User: The target is an anti-sigma factor antagonist from Candidatus Marinimicrobia.

Target sequence: MKYSHDQVGDTLIFRIEEHRLHTALSVEVKEKLDELLQNKEVKNLLFNLSMVKSIDSSGLSSLLFGRRLIADREGKCLIINPQPKVTSLMRIARLDTVFIIHDDEGSALKSL

Starting nanobody, numbered sequentially along the chain: EVQLVESGGGLVQAGGSLRLSCVASGIASNFDLMAWYRQPPGNERDWVATIIVDWDNYADSVKGRFTVSRDNAKNTLYLQMNSLEPEDTATYYCWDLELQIWGQGTLVTVSS

Folding the sequences together gives this model.
């Protein structure tokens, strides 16, 4: 899968650089998160979804998986720049009260 | 065509319990992205619960009293409602968020 990650302080930025966050990609996302979050210094997680055009139930489950790992550390899990179709599905599913949404990584990092 | 049909509604005394069912007809839904809504008489539809794969969440007013579950072999979504109160009186709908289809509704009346 095309992705990138950075760490800024105790915050891991995970950027999904694919257009479709569906079943096969969701498995890879969970595997990479599990690997990267073995680093116990990571307290917060930012998902950058700016390139993601489409998400299904498996994709949503992968985001919730990362959130659960961070919640065990009393940290925050944020969503960066979701496109309108993704935002609409998240609102209908009531995930907009579960994730904090920001327009860009800078504003998200400042909120932490 | 896929249709959702709710059942199990009826008249119950306050403090009682009911179990609602939502059955899919036609080509099976996987029920991985589902919600329950309710519409009190003269009011708009209110969110009750969401289920995403193995994650669920509830409106504050029903948390601890209502439980969502599913049986994918039977293409059935359940809402177990315990400790019912008169303000739970409503028509209850299931919604498949992935297919964007609503069920027909089942009426629950809670008498004091």
């Amino acid at each position: 899968m095309k992705y990138s990650h950075d760490q800024v302080g105790d915050t891991l930025i995970f950027r999904i650089e694919e257009h479709r966050l569906h079943t096969a990609l969701s498995v890879e996302v969970k595997e990479k998160l599990d690997e990267l979050l073995q680093n116990k210094e990571v307290k917060n997680l930012l998902f950058n979804l700016s390139m993601v055009k489409s998400i299904d139930s498996s994709g949503l489950s992968s985001l919730l998986f990362g959130r659960r790992l961070i919640a065990d550390r009393e940290g925050k899990c944020l969503i960066i720049n979701p496109q309108p179709k993704v935002t609409s599905l998240m609102r209908i599913a009531r995930l907009d009260t579960v994730f904090i949404i920001h327009d860009d990584e800078g504003s998200a990092l400042k909120s932490l | 065509e896929v249709q959702l049909v709710e059942s199990g509604g009826g008249l119950v005394q306050a403090g009682g319990s009911l179990r609602l069912s939502c059955v899919a007809s036609g080509i099976a839904s996987n029920f991985d992205l589902m919600a329950w809504y309710r519409q009190p008489p003269g009011n708009e539809r209110d969110w009750v619960a969401t289920i995403i794969v193995d994650w669920d969440n509830y409106a504050d007013s029903v948390k601890g009293r209502f439980t969502v579950s599913r049986d994918n072999a039977k293409n059935t979504l359940y809402l177990q409602m315990n400790s019912l109160e008169p303000e739970d009186t409503a028509t209850y709908y299931c919604w498949d968020l992935e297919l964007q289809i609503w069920g027909q509704g089942t009426l629950v009346t809670v008498s004091s």

Model: All structures and outcomes here are predictions, and none rests on a binding measurement.

User: What happens with isoleucine in place of the nanobody's Thr50, asparagine in place of Trp95 and histidine in place of Leu97? Thr50 hydrogen-bonds to the backbone of the target's Ala93, Trp95 rests on its Ile92, and Leu97 touches both.

Model: This variant is predicted to diminish binding, so the starting design remains the parent. Ile50 still touches Ala93 but lacks the hydrogen bond, Asn95 makes no lasting contact, and His97 keeps only Ile92. Losing both the bond and nonpolar cover probably hurts, though the mutations' shares are unknown.

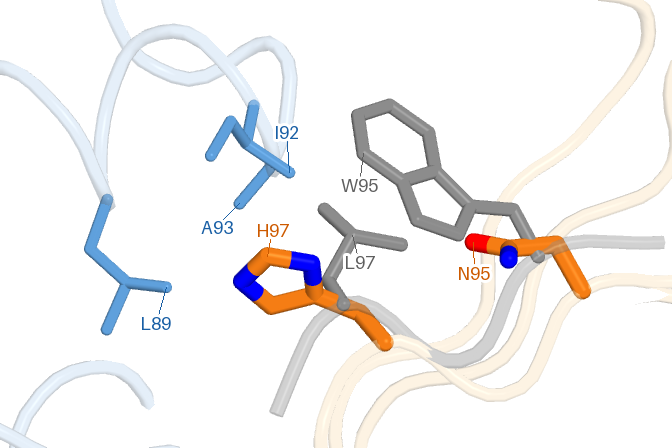
Positions 95 and 97 change near the target's Leu89, Ile92 and Ala93, with old side chains gray, new ones orange and target residues blue. Throughout, dashed lines are the polar contacts of just the one model drawn; the text follows the consensus of the predictions, so the two can differ.

User: How about leucine in place of Asn57 and aspartate in place of Glu98? Asn57 grazes the target's Val98, and Glu98 brushes its Asp56 and Ser57.

Model: The pair is predicted to destabilize the complex and is dropped. Leu57 reaches the target's Leu95, while Asp98 finds no stable partner. The nanobody's Trp55 shifts from the target's Leu95 and Val98 toward Ser61 and Phe65, possibly a poorer seat for its ring.

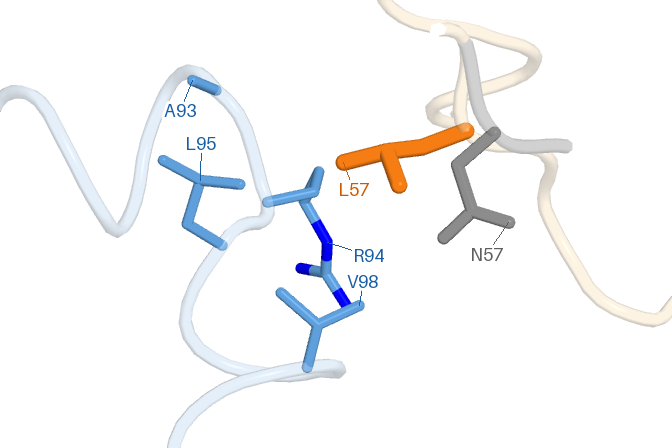
Leucine replaces Asn57 near the target's Arg94, Leu95 and Val98.

User: And tyrosine alone in place of Thr50, the partner of the target's Ala93?

Model: It is predicted to diminish binding sharply, leaving no reliable docking arrangement. A bulky ring probably cannot fit where threonine holds its hydroxyl against the target's backbone.

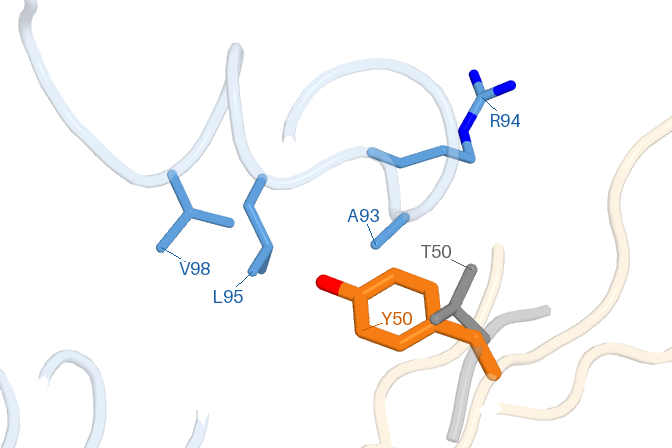
Tyrosine replaces Thr50 beside the target's Ala93 and Arg94.

User: Leu33, in CDR1, lies against the target's Leu60 and Leu89. What does glutamate in its place do?

Model: The mutation is predicted to destabilize the complex greatly, and the nanobody's placement becomes uncertain. Burying a charge between leucines is likely to be costly.

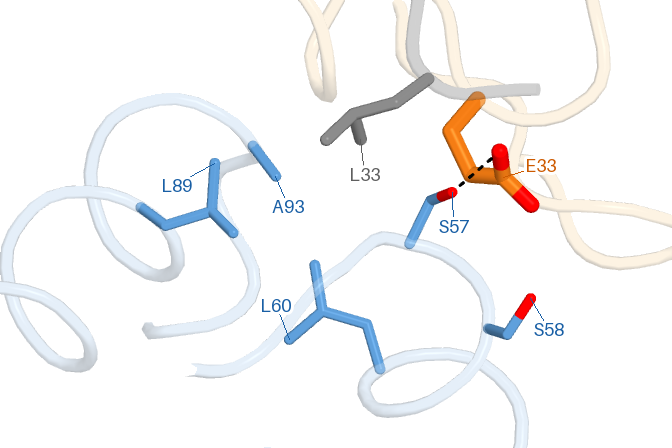
Glutamate replaces Leu33 near the target's Leu60 and Leu89.

User: What about tyrosine in place of that same Leu33, with leucine in place of Asp54, which skims the target's Ser61?

Model: Together they are predicted to diminish binding severely, with no trustworthy structure to inspect. Tyrosine may be too large for the site, but Leu54 could also contribute.

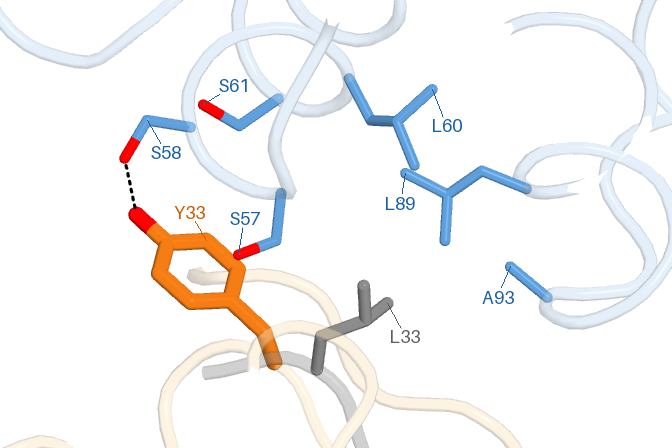
Tyrosine replaces Leu33 near the target's Ser57, Leu60 and Leu89.

User: Suppose we put isoleucine in place of Leu33 and proline in place of Val53, which contacts the target's Ser57 and Ser61.

Model: This variant is predicted to destabilize the complex badly, and its position on the target is unresolved. Isoleucine branches closer to the backbone than leucine, and proline could distort CDR2. Either might be responsible.

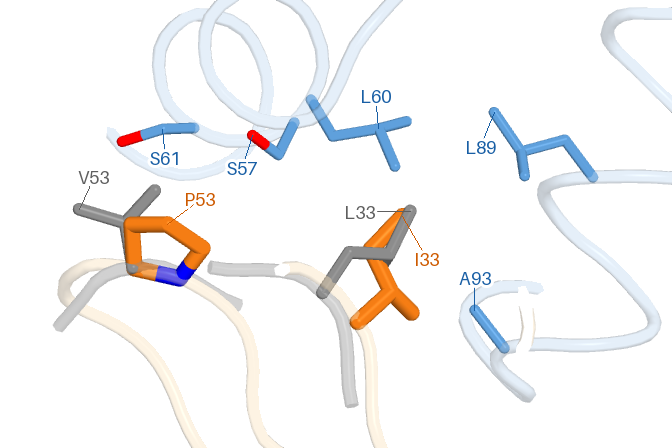
Isoleucine replaces Leu33 and proline replaces Val53 near the target's Ser57, Leu60 and Ser61.

User: What about glycine in place of Asp32 and aspartate in place of Glu98? Both old residues lightly touch the target's Ser57, and Glu98 also brushes its Asp56.

Model: The pair is predicted to boost binding and becomes the parent. Gly32 still only grazes Ser57, but Asp98 hydrogen-bonds to its side chain and backbone, despite the like charge of Asp56 nearby. The nanobody's Tyr37 also gains a hydrogen bond to the backbone of the target's Ile92. Aspartate made no such bonds alongside Leu57, so context seems to matter, and removing Asp32 may help it settle.

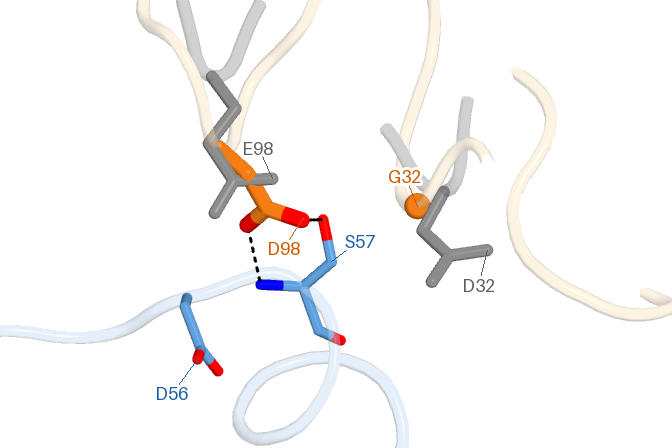
Glycine replaces Asp32 and aspartate replaces Glu98 near the target's Asp56 and Ser57.

User: In this parent, Ile52 sits against the target's Leu60, Ser61 and Leu64. What if alanine takes its place?

Model: Alanine is predicted to stabilize the complex and is carried forward. It hardly reaches Leu64, but the nanobody's Asn57 gains a hydrogen bond to the target's Thr97, and its Trp95 now meets the target's Ala93. A smaller side chain may let the neighbors seat better.

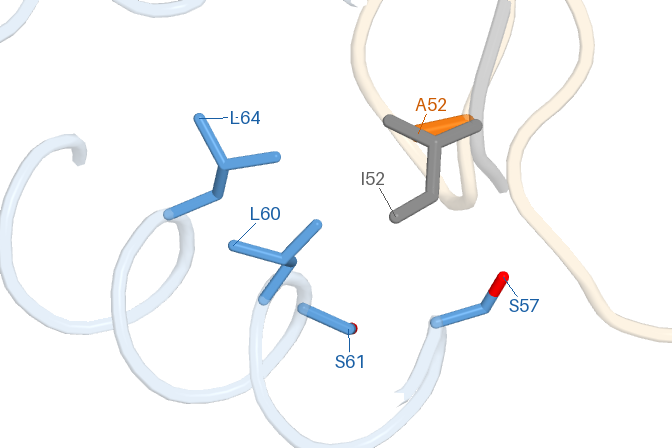
Alanine replaces Ile52 opposite the target's Leu60, Ser61 and Leu64.

User: With Asn57 now bonded to the target's Thr97, how does leucine in its place fare?

Model: It is predicted to diminish binding, so asparagine stays. Leu57 only skims the target's Arg94, Thr97 and Val98, and the nanobody's Trp95 loses its contact with Ala93. Leucine apparently gives up a polar interaction without finding a snug fit.

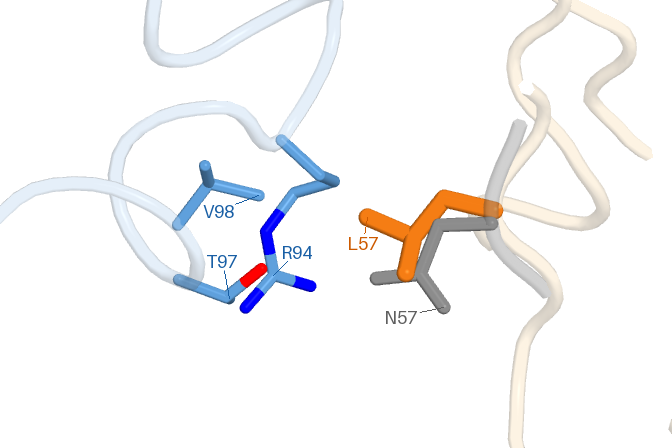
Leucine replaces Asn57 near the target's Arg94, Thr97 and Val98.

User: And leucine in place of Asn57 together with glutamate in place of Gln100, which leans on the target's Leu89?

Model: The combination is predicted to destabilize the complex and is set aside. Glu100 keeps Leu89 and forms a salt bridge with the target's Lys85, but the Thr97 bond and the Trp95 contact disappear again. Since Leu57 alone was unfavorable, it is the likelier cause.

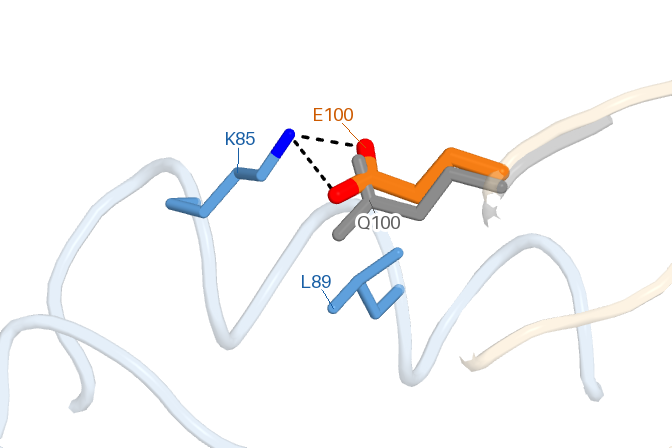
Glutamate replaces Gln100 beside the target's Lys85 and Leu89.

User: Consider methionine in place of Trp55, phenylalanine in place of Leu97 and tyrosine in place of Asp98. On the target, Trp55 covers Leu64, Leu95 and Val98, Leu97 touches Asp56, Ser57 and Leu60, and Asp98 bonds to Ser57.

Model: These mutations are predicted to diminish binding drastically, and no dependable arrangement emerges. Removing a ring from the hydrophobic patch and crowding CDR3 near Ser57 are both plausible causes.

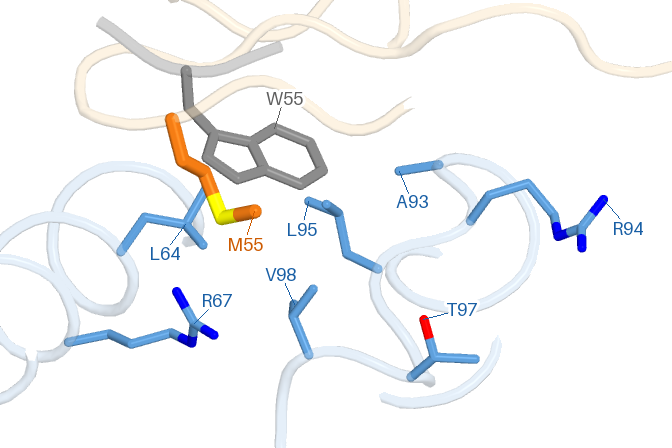
Methionine replaces Trp55 near the target's Leu64, Leu95 and Val98.

User: What about glutamate in place of Val53, phenylalanine in place of Trp55 and glutamate in place of Gln100? Val53 now just brushes the target's Ser61, Trp55 covers that same patch, and Gln100 touches its Leu89.

Model: This variant is predicted to boost binding and becomes the parent. Glu53 forms a salt bridge with the target's Lys30, Glu100 forms one with its Lys85, and Phe55 retains Leu64, Leu95 and Val98. The nanobody's Leu97 also reaches Leu89, although Asn57 loses its bond to Thr97. Charge pairing and a more compact ring may both help, but neither is isolated.

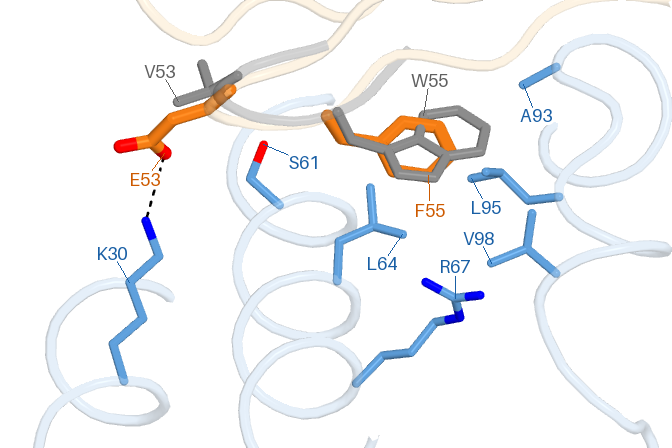
Glutamate replaces Val53 and phenylalanine replaces Trp55 near the target's Lys30, Leu64, Leu95 and Val98.

User: What does threonine in place of Glu53, the partner of the target's Lys30, do?

Model: It is predicted to leave binding essentially unchanged, and the parent keeps glutamate. Thr53 loses the salt bridge and only grazes the target's Ser61. That bridge therefore seems dispensable, perhaps because water competes for both charges.

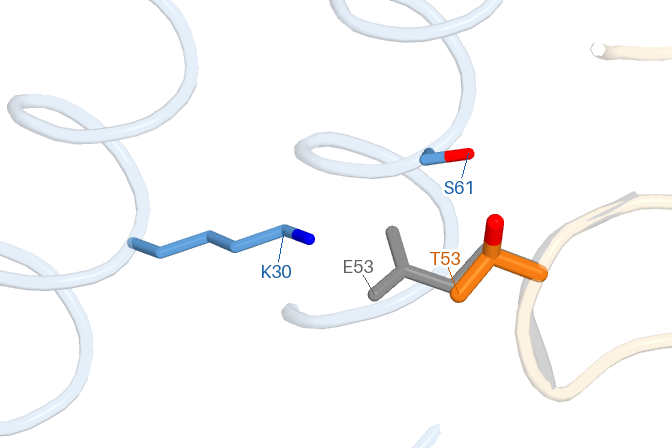
Threonine replaces Glu53 near the target's Lys30 and Ser61.

User: How about arginine in place of Phe31, which has no lasting target contact, and glutamate in place of Thr50, still bonded to the target's Ala93?

Model: The pair is predicted to destabilize the complex severely, with no credible docking. Glutamate is longer than threonine and normally cannot donate a hydrogen bond, which may explain the result, though Arg31 could also disturb CDR1.

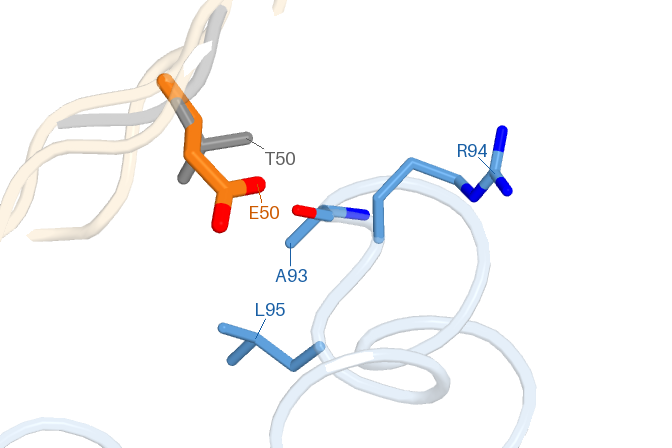
Glutamate replaces Thr50 near the target's Ala93 and Arg94, with the variant overlaid on the parent's pose.

User: And tyrosine alone in place of Asp98, which bonds to the target's Ser57 next to Asp56?

Model: This mutation is predicted to diminish binding greatly, leaving the nanobody without a well-defined position. A short hydrogen-bond acceptor seems to matter more here than relief from charge repulsion. Tyr98 could thus have been enough to explain the earlier variant that contained it.

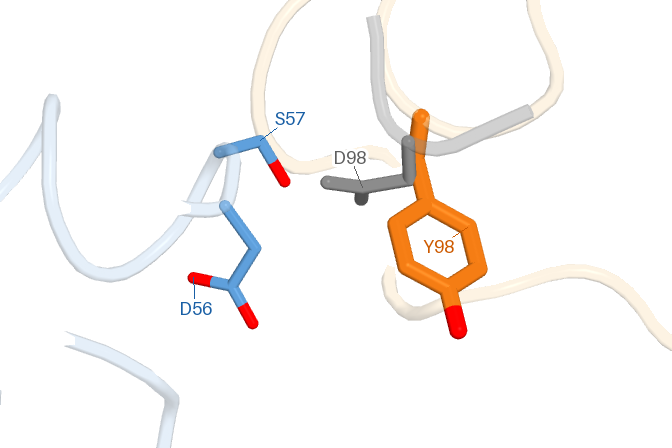
Tyrosine replaces Asp98 beside the target's Asp56 and Ser57.

User: What about asparagine in place of Glu53 and leucine in place of Asp98, which contact the target's Lys30 and Ser57, respectively?

Model: They are predicted to destabilize the complex markedly, and the docking is again uncertain. Position 53 tolerated threonine, so suspicion falls on Leu98, whose side chain cannot hydrogen-bond.

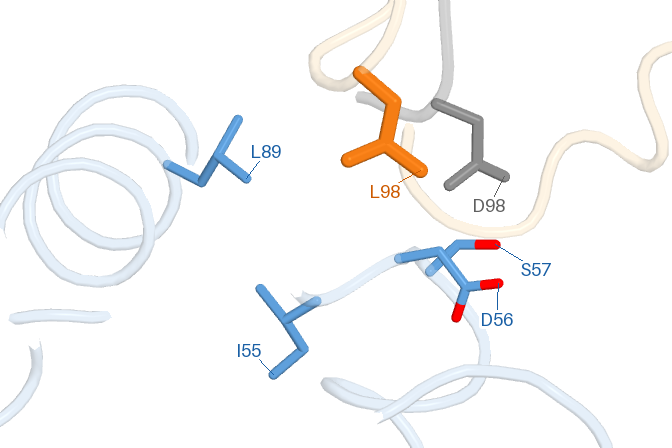
Leucine replaces Asp98 near the target's Asp56, Ser57 and Leu89.

User: Suppose we put lysine in place of Leu33 and methionine in place of Thr50. Leu33 now touches the target's Leu60 and Ala93 and bonds through its backbone to Ser57, while Thr50 bonds to Ala93.

Model: The variant is predicted to diminish binding steeply and yields no reliable structure. Lysine brings charge to a nonpolar site and methionine removes the hydroxyl, so both are plausible culprits.

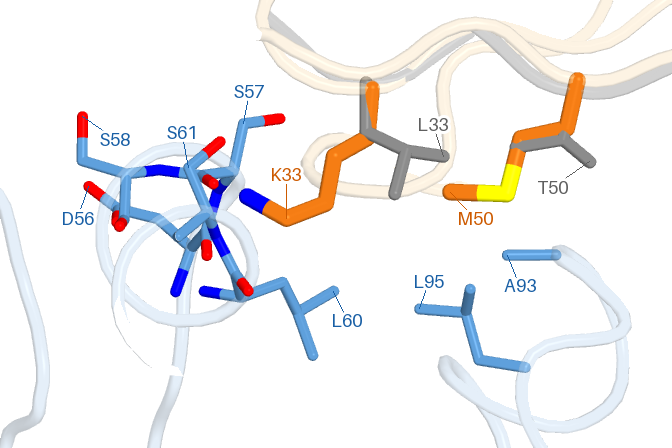
Lysine replaces Leu33 and methionine replaces Thr50 near the target's Ser57, Leu60 and Ala93, with the variant overlaid on the parent's pose.

User: What about leucine in place of Phe31 and tryptophan in place of Glu100? Phe31 has no regular partner, while Glu100 pairs with the target's Lys85 and touches its Leu89.

Model: This pair is predicted to destabilize the complex greatly. Leu31 makes no lasting contact either. Trp100 lies on the target's Leu89 and Ile92, but the salt bridge is gone, the nanobody's Tyr37 stops resting on Ile92, and its Trp95 loses Leu89 and Ala93. The large ring probably displaces these neighbors, although an effect of Leu31 cannot be excluded.

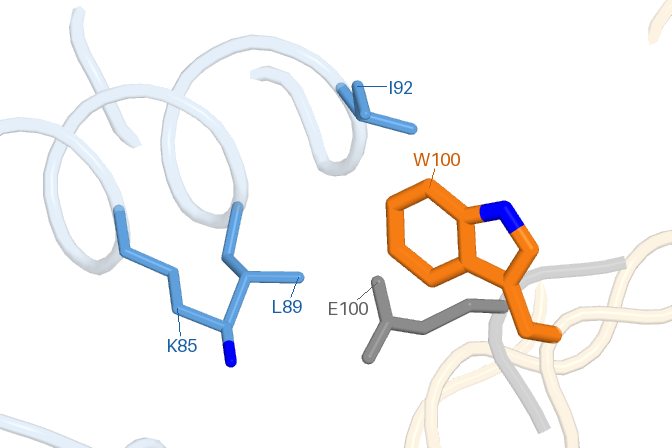
Tryptophan replaces Glu100 near the target's Lys85, Leu89 and Ile92.

User: Which design is best overall?

Model: It is the parent carrying Gly32, Ala52, Glu53, Phe55, Asp98 and Glu100. Its interface is modelled with confidence, and its mutations are predicted to boost binding greatly over the start.

Final sequence: EVQLVESGGGLVQAGGSLRLSCVASGIASNFGLMAWYRQPPGNERDWVATIAEDFDNYADSVKGRFTVSRDNAKNTLYLQMNSLEPEDTATYYCWDLDLEIWGQGTLVTVSS

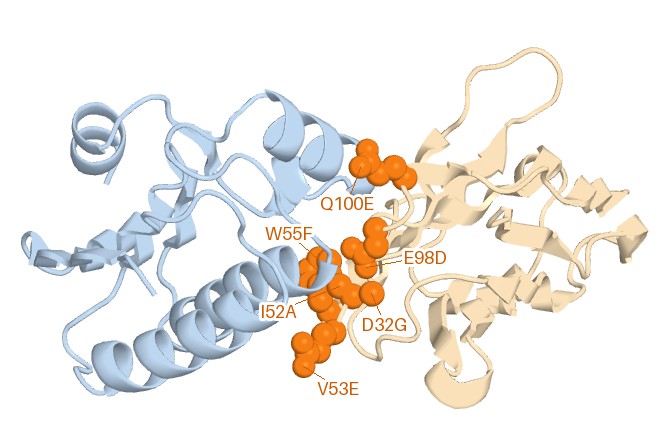
The final complex has the target in pale blue, the nanobody in pale orange and the mutated side chains as orange spheres.

User: What does this target want from a binder?

Model: The predictions favor closely fitted nonpolar side chains with a few well-placed hydrogen bonds. The nanobody's Leu33, Tyr37, Trp95, Leu97 and Trp102 together cover the target's Leu60, Leu89, Ile92 and Ala93, and Trp47 rests on its Arg94. An aromatic ring at nanobody position 55 suits the target's Leu64, Leu95 and Val98, with a small residue at 52 alongside it.

Short polar residues are favored at nanobody positions 50 and 98: threonine for the backbone of the target's Ala93, and aspartate, in the company of Gly32, for its Ser57. Glutamate at 100 complements the target's Lys85, although its benefit is never isolated, while position 53 accepts glutamate or threonine.

The predictions argue against charge at nanobody position 33, bulky rings at 50 and 98, leucine at 57 and probably tryptophan at 100. Every variant that replaces Leu33 or Thr50 is predicted to diminish binding, so both are best kept.